Substitutions in a nanobody against a methyltransferase

Target, an S-adenosyl-L-methionine-dependent methyltransferase from Mycobacteriaceae: MLASHGAQPRALRREIAVDLRDDWPQALRDSGFDAAAPSAWIAEGLLIYLPATAQERLFTGIDALAGRRSHVAVEDGAPMGPDEYAAKVEEERAAIAEGAEEHPFFQLVYNERCAPAAEWFGERGWTAVATLLNDYLEAVGRPVPGPESEAGPMFARNTLVSAARV

Starting nanobody, numbered sequentially: EVQLQASGGGLVQPGGSLRLSCAASGIDLYDLIVSWYRQAPGKQREVVATIVLIVRTYYQDSVEGRFTISRDMAKNTVYLQMNSLKPEDTAVYFCNAHDLFDPDADYWGQGTQVTVSS

Here is the predicted structure of the unmutated complex.
């Protein structure tokens, strides 16, 4: 889900119920988004739930809507090796079939990326920097997911990509 | 305080339909992973369907094609539409919402009984 809200503490919050497969850039404009003003974009925990083509469309929409002095923060990461991913999917499927009380995770995620986000934005005039997500969380004093969490092993590989357009 | 309210259960004949609702207060569901679980007598609680975002879904093999999970962002509610119900679907159904990033954010609703009998 893509959320948009201002960078100011007292910014107006609007929730826009739109499918990322639809014309979501137009939905934002219809709800008052001003493409001529600087904007900030945050996509956290999102890319793993999108196929590579939808990731590309998301980045393209941000690039089209974000004016000068805009910023993007995207949680990104390399896919797992195909054999490792397949083993995790099968292990999870078997556990659920045996009646284990387990949240599906590997069957929900896409093990693919359209491009590393820092590279994608960097090629299009943004200044992009990638930081390991766990290093960033530790630096700002936030909890790092433990090895027991569903997402813990993936977070060790994840990055926060910050991009700015001058 | 976070509360999940599951409702919509009942008695239905085989082949019938029911729609379950899971309404949340005290937390927004739209950025959480929301699942329906069920527990039949004498069995372990099992995941039935899961939704992330608006469109990313998971279904247990036994219900795929018959059940549909969906959400209404304006009502902060997730639904389970159950069609072509079978006696083996008889169970107490629970909704769960959890946060990918915070293992302590794992919330369960009260169950709602679904009974499918001829």

All structures and outcomes here are computed predictions, and none comes from a binding measurement.

1. What does L53W/T57F/N96H do to the starting nanobody? Prediction: The mutant ranks far lower. Binder Leu53 originally rests against target Leu46, while binder Thr57 and Asn96 only graze the surface. Tryptophan may be too bulky, but the mutant cannot be placed reliably and no substitution can be singled out.

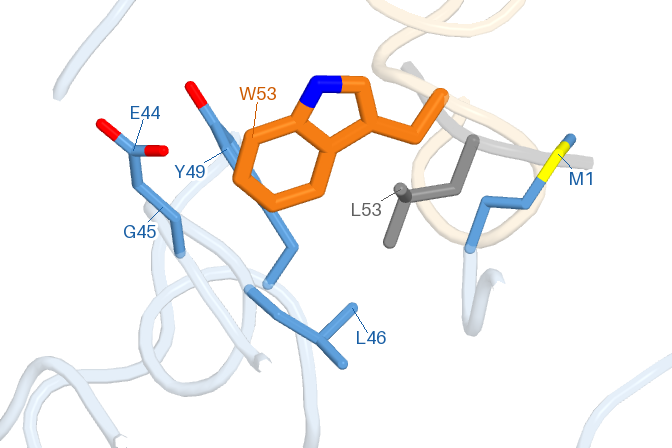
L53W, laid onto the earlier pose, with the old side chain gray, the new one orange and target residues including Leu46 and Tyr49 blue. The close-ups each come from a single predicted structure, whose polar contacts are dashed; some don't hold up in repeat predictions, and the text doesn't count them.

2. How does L53N fare alone? Prediction: It underperforms the starting design in silico. No dependable pose emerges, though a polar amide plausibly suits target Leu46 less well than a hydrophobic leucine.

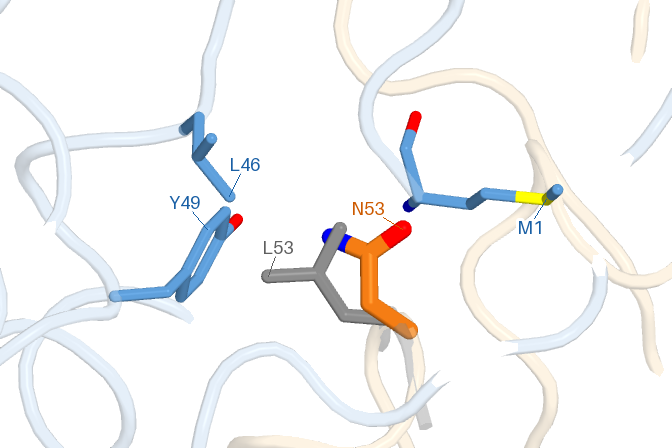
L53N beside target Met1, Leu46 and Tyr49.

3. What happens with V55E? Prediction: The modelled interaction gets stronger, and this mutant becomes the current lead. Binder Val55, in CDR2, lies against target Arg21. Glutamate keeps that contact and adds a salt bridge, which apparently outweighs the nearby negative charge of target Asp19.

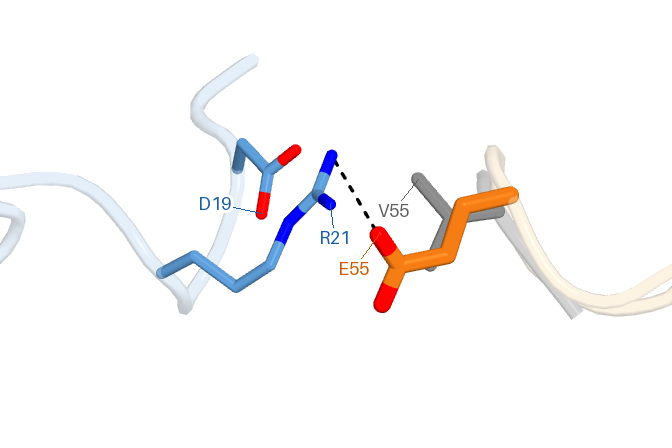
V55E with target Asp19 and Arg21.

4. What is the effect of I33L? Prediction: It ranks lower than the current lead. Binder Ile33, in CDR1, only brushes target Tyr49, and the mutant's placement is uncertain, so the contacts leave the decline unexplained.

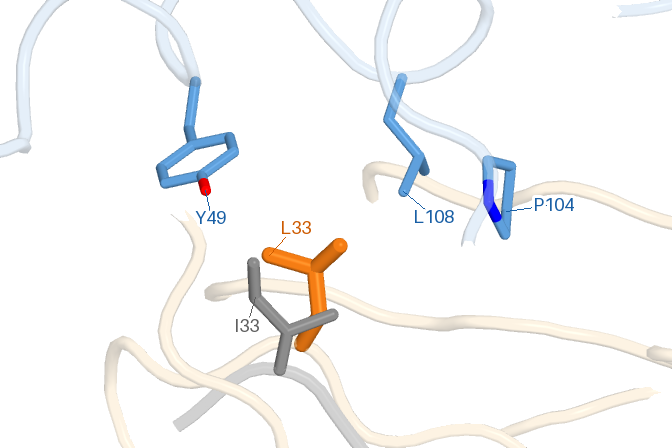
I33L near target Tyr49, Pro104 and Leu108.

5. How does R56N/Y58W/F101L compare? Prediction: It outperforms the current lead in silico and replaces it. Binder Arg56 hydrogen-bonds to the target backbone at Gln107 and Leu108, whereas the shorter Asn56 does so at Tyr49 and Leu108. Binder Trp58 keeps tyrosine's packing against target Pro104, Gln107 and Leu108, reaches Ile96 and hydrogen-bonds to Gln107. Binder Leu101 retains target Phe155 but gives up Glu44, Gly45 and Glu75. The broader ring at 58 may cover this largely nonpolar patch better, though the credit belongs to the set.

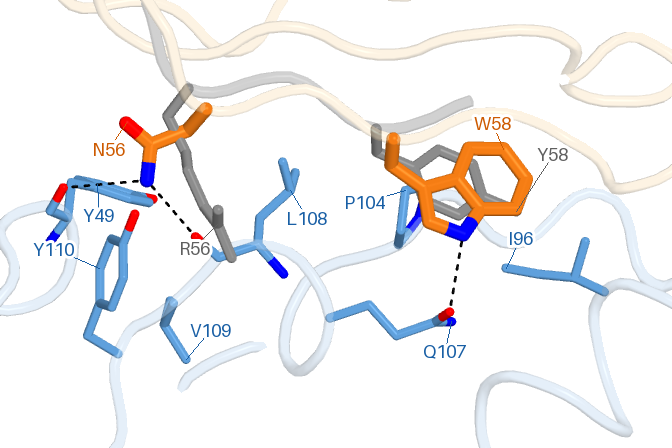
Y58W and R56N with target Tyr49, Ile96, Pro104, Gln107 and Leu108.

6. What follows from D31G/V52L/N56R? Prediction: The combination is expected to be strongly deleterious. In the current lead, Asp31 has no stable partner, while Val52 and Asn56 both engage target Tyr49 and Leu108. Longer side chains might crowd that spot, but there is no trustworthy pose to check.

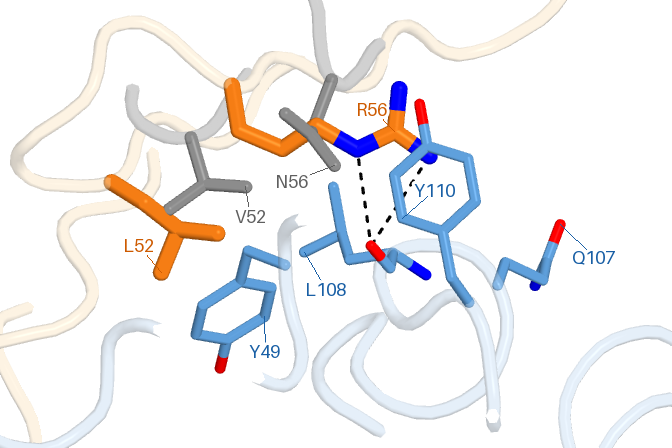
N56R and V52L near target Tyr49, Gln107, Leu108 and Tyr110.

7. Where does I33L/I54K rank? Prediction: Much higher, making it the current lead. Both binder isoleucines have only glancing contacts. Leu33 now packs against target Tyr49, and Lys54 forms a salt bridge with target Asp22 and a backbone hydrogen bond to Asp19. Binder Tyr30 also gains hydrogen bonds to target Asp19 and the Leu20 backbone. Since I33L alone ranks lower in an earlier background, the gain probably involves lysine meeting this acidic loop, although I54K is not tested alone.

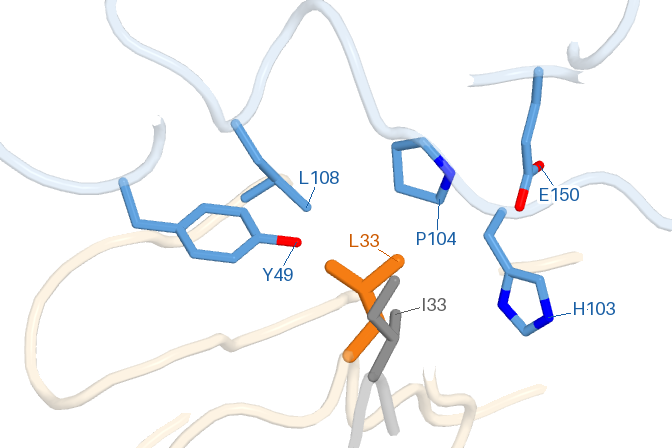
I33L among target Tyr49, His103, Pro104, Leu108 and Glu150.

8. What does Y30F change? Prediction: The modelled interaction gets weaker. Without its hydroxyl, binder residue 30 lets go of target Asp19 and Leu20, and binder Lys54 loses its hydrogen bond and salt bridge too. The hydroxyl seems to help hold the nanobody against this loop.

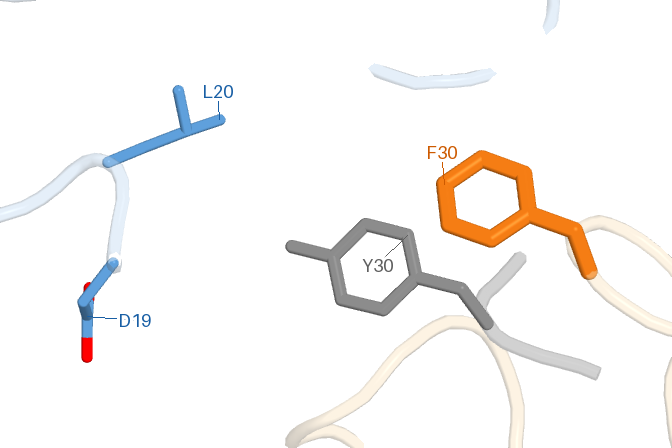
Y30F with target Asp19 and Leu20.

9. How does N56R do by itself? Prediction: It underperforms heavily in silico. Binder Asn56 hydrogen-bonds to target Arg21 and the backbone of Tyr49 and Leu108. Arginine keeps the Leu108 bond but turns to target Gln107 and Tyr110, and binder Tyr30 loses its loop contacts. A short, neutral amide likely fits better beside target Arg21 than a long, positive side chain.

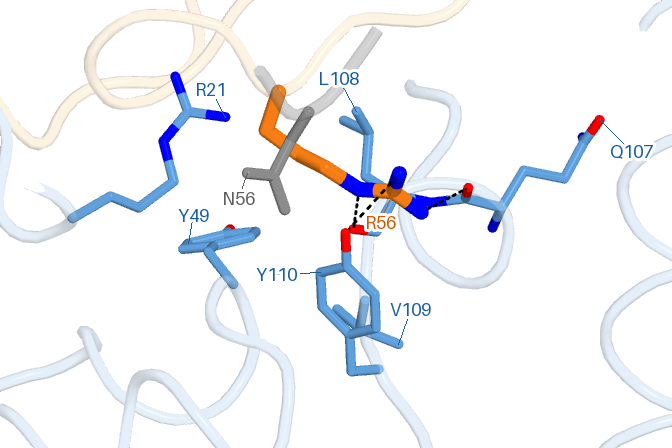
N56R with target Arg21, Tyr49, Gln107, Leu108 and Tyr110.

10. What about V52L/E55V? Prediction: This pair ranks far below the current lead. Binder Leu52 meets target Tyr49 as valine does, while binder Val55 touches target Arg21 without the salt bridge. Binder Tyr30 again disengages. Losing the charge pair probably contributes, consistent with mutant 3, but leucine's share is unknown.

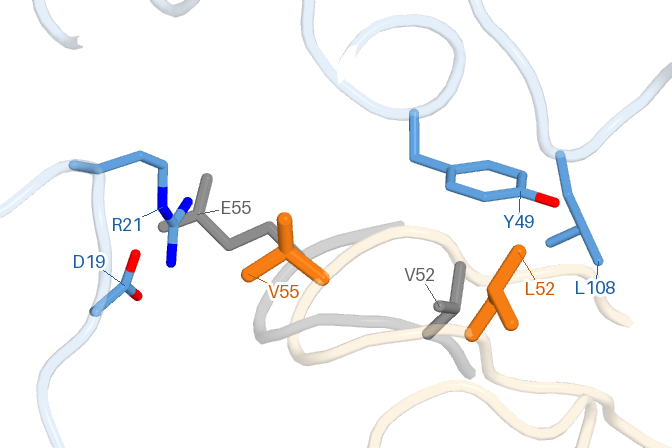
V52L and E55V near target Asp19, Arg21, Tyr49 and Leu108.

11. What comes of V52L/H98E/L100P? Prediction: The modelled interaction gets much weaker. In CDR3, Glu98 gains a hydrogen bond to target His103 but replaces histidine's bond to target Glu150 with a meeting of negative charges. Binder Pro100 keeps target Phe105 and adds backbone hydrogen bonds with Glu150 and Ala151. Binder Leu52 stays on target Tyr49, while binder Tyr30 detaches. Charge repulsion is a plausible cause, though it is not isolated.

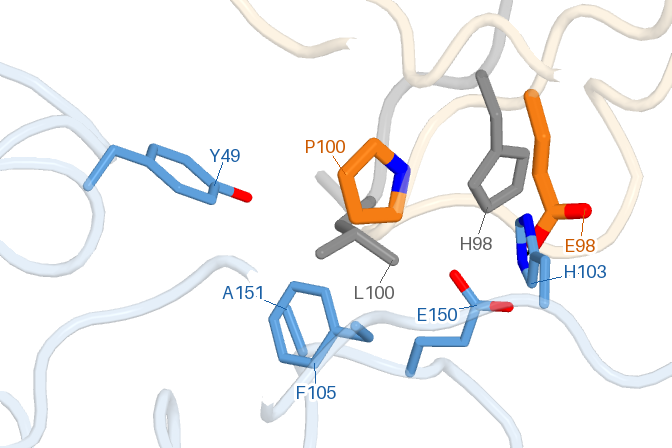
L100P and H98E with target His103, Phe105, Glu150 and Ala151.

12. How does L33F/T50V/H98R perform? Prediction: It ranks lower. Binder Phe33 and Val50 both add packing against target His103, but binder Arg98 lacks histidine's hydrogen bond to target Glu150. In the framework, Tyr37 loses its hydrogen bond to target His103, and Ser35 gains one. The extra packing apparently fails to offset the rearranged polar contacts.

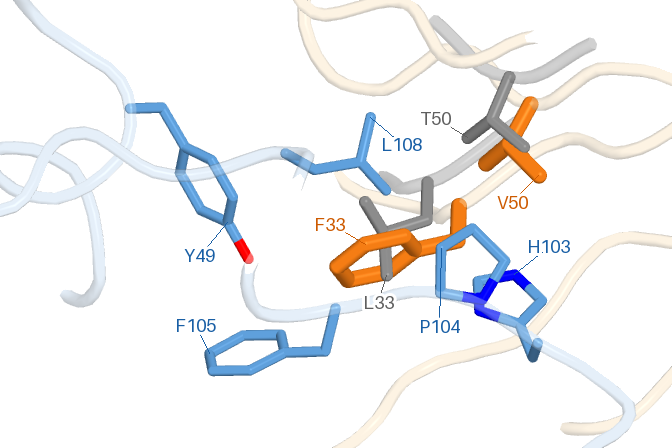
L33F and T50V beside target Tyr49, His103, Pro104 and Leu108.

13. What does V52G/L100F/L101F bring? Prediction: It is computed to be highly deleterious. Binder Phe100 newly reaches target Phe106, and binder Phe101 reaches target Met154, but binder Gly52 all but loses target Tyr49. The nanobody shifts and its Tyr30 leaves the loop, suggesting that wider CDR3 packing does not compensate for losses elsewhere.

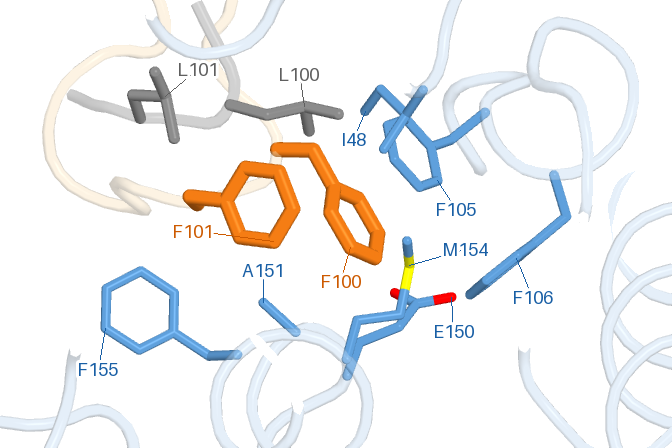
L101F and L100F among target Phe105, Phe106, Met154 and Phe155.

14. How does the current lead respond to L53G/K54D? Prediction: The modelled interaction weakens sharply. Glycine removes binder Leu53's packing against target Leu46, Tyr49 and Leu50. Binder Asp54 only skims the acidic loop, with no salt bridge to target Asp22, and binder Tyr30 comes away. Both the vacated hydrophobic patch and the charge reversal could contribute.

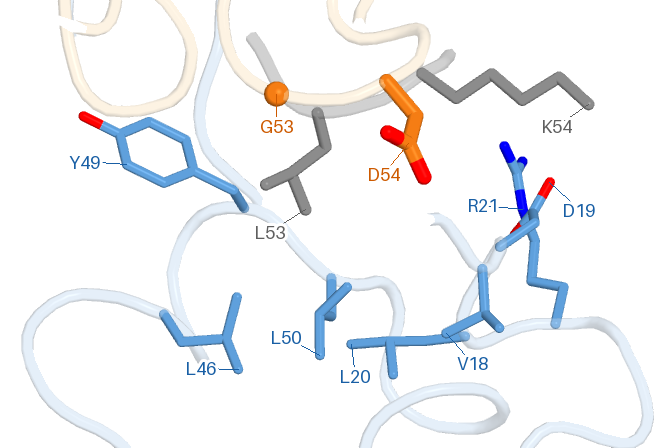
K54D and L53G near target Asp19, Leu46, Tyr49 and Leu50.

15. Where does N56V/W58Q land? Prediction: It ranks much lower. No reliable pose is available, but valine cannot make asparagine's side-chain hydrogen bonds, and glutamine lacks the broad ring that covers target Ile96, Pro104 and Leu108. Either loss could matter.

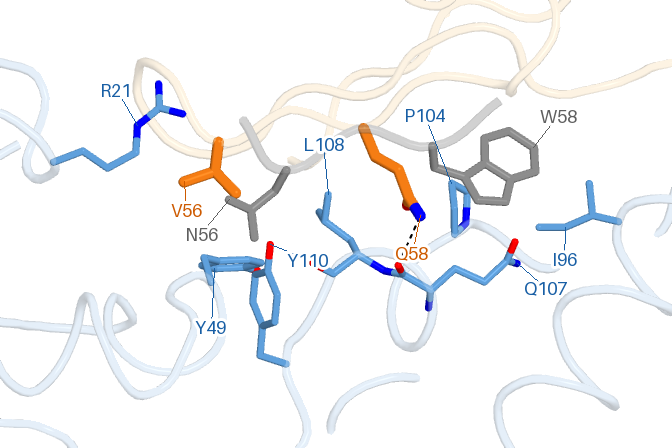
W58Q and N56V with target Arg21, Tyr49, Ile96, Pro104 and Leu108.

16. What results from K54E/L100P? Prediction: The pair is expected to be about neutral, and the current lead stays. Binder residues 54 and 30 lose their bonds to the acidic loop, while binder Pro100 keeps target Phe105 and gains backbone hydrogen bonds with Glu150 and Ala151. These changes may cancel. An acid at 54 and proline at 100 are thus tolerated together, which casts some suspicion on the other substitutions in mutants 11 and 14.

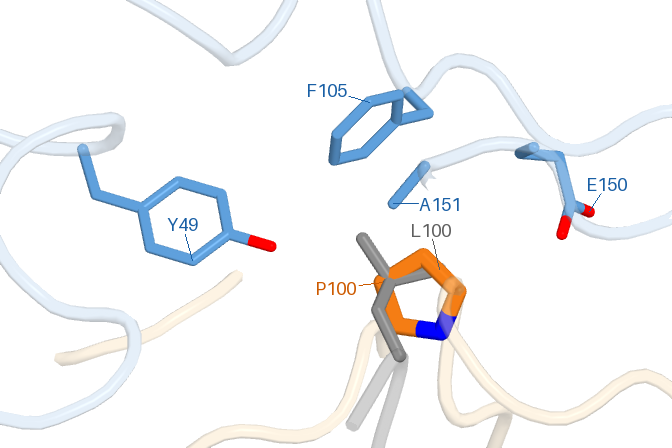
L100P beside target Tyr49, Phe105, Glu150 and Ala151.

Which design ranks highest overall? Mutant 7, carrying I33L/I54K/V55E/R56N/Y58W/F101L, ranks far above the start, and its interface is predicted with confidence.

Its sequence: EVQLQASGGGLVQPGGSLRLSCAASGIDLYDLLVSWYRQAPGKQREVVATIVLKENTWYQDSVEGRFTISRDMAKNTVYLQMNSLKPEDTAVYFCNAHDLLDPDADYWGQGTQVTVSS

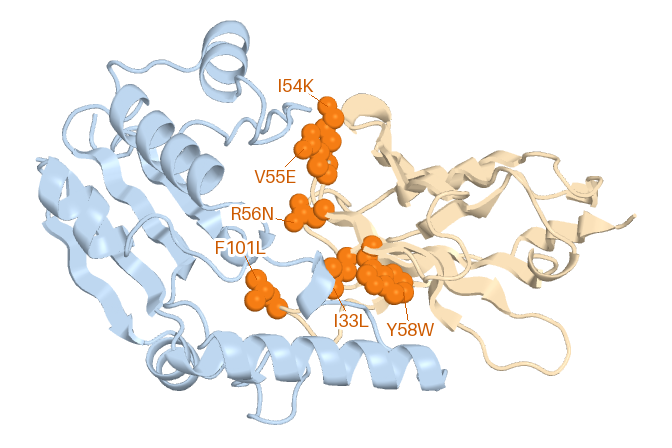
The final complex, with the target pale blue, the binder pale orange and side chains that differ from the start as orange spheres.

What does this target want from a binder? The predictions favor an interface centered on CDR2. Single substitutions support hydrophobic leucine at binder position 53 against target Leu46, Tyr49 and Leu50, glutamate at 55 opposite target Arg21, and compact asparagine at 56 to bond with the target backbone. They also support tyrosine at 30 in CDR1, whose hydroxyl serves the target's Asp19 loop.

Evidence from combinations favors binder Val52 and Leu33 against target Tyr49, positive Lys54 near target Asp22, and aromatic Trp58 across target Ile96 and Pro104. In CDR3, the best model pairs His98 with target Glu150 and sets Leu100 and Leu101 against target Phe105 and Phe155. Framework Tyr37, Arg45 and Val47 also make contact but remain untested.

The predictions disfavor asparagine at binder position 53, arginine at 56 and phenylalanine at 30. Less certainly, they disfavor resizing Val52, glycine or tryptophan at 53, and a charged replacement for His98. Added bulk can create new contacts and still leave the modelled interaction weaker.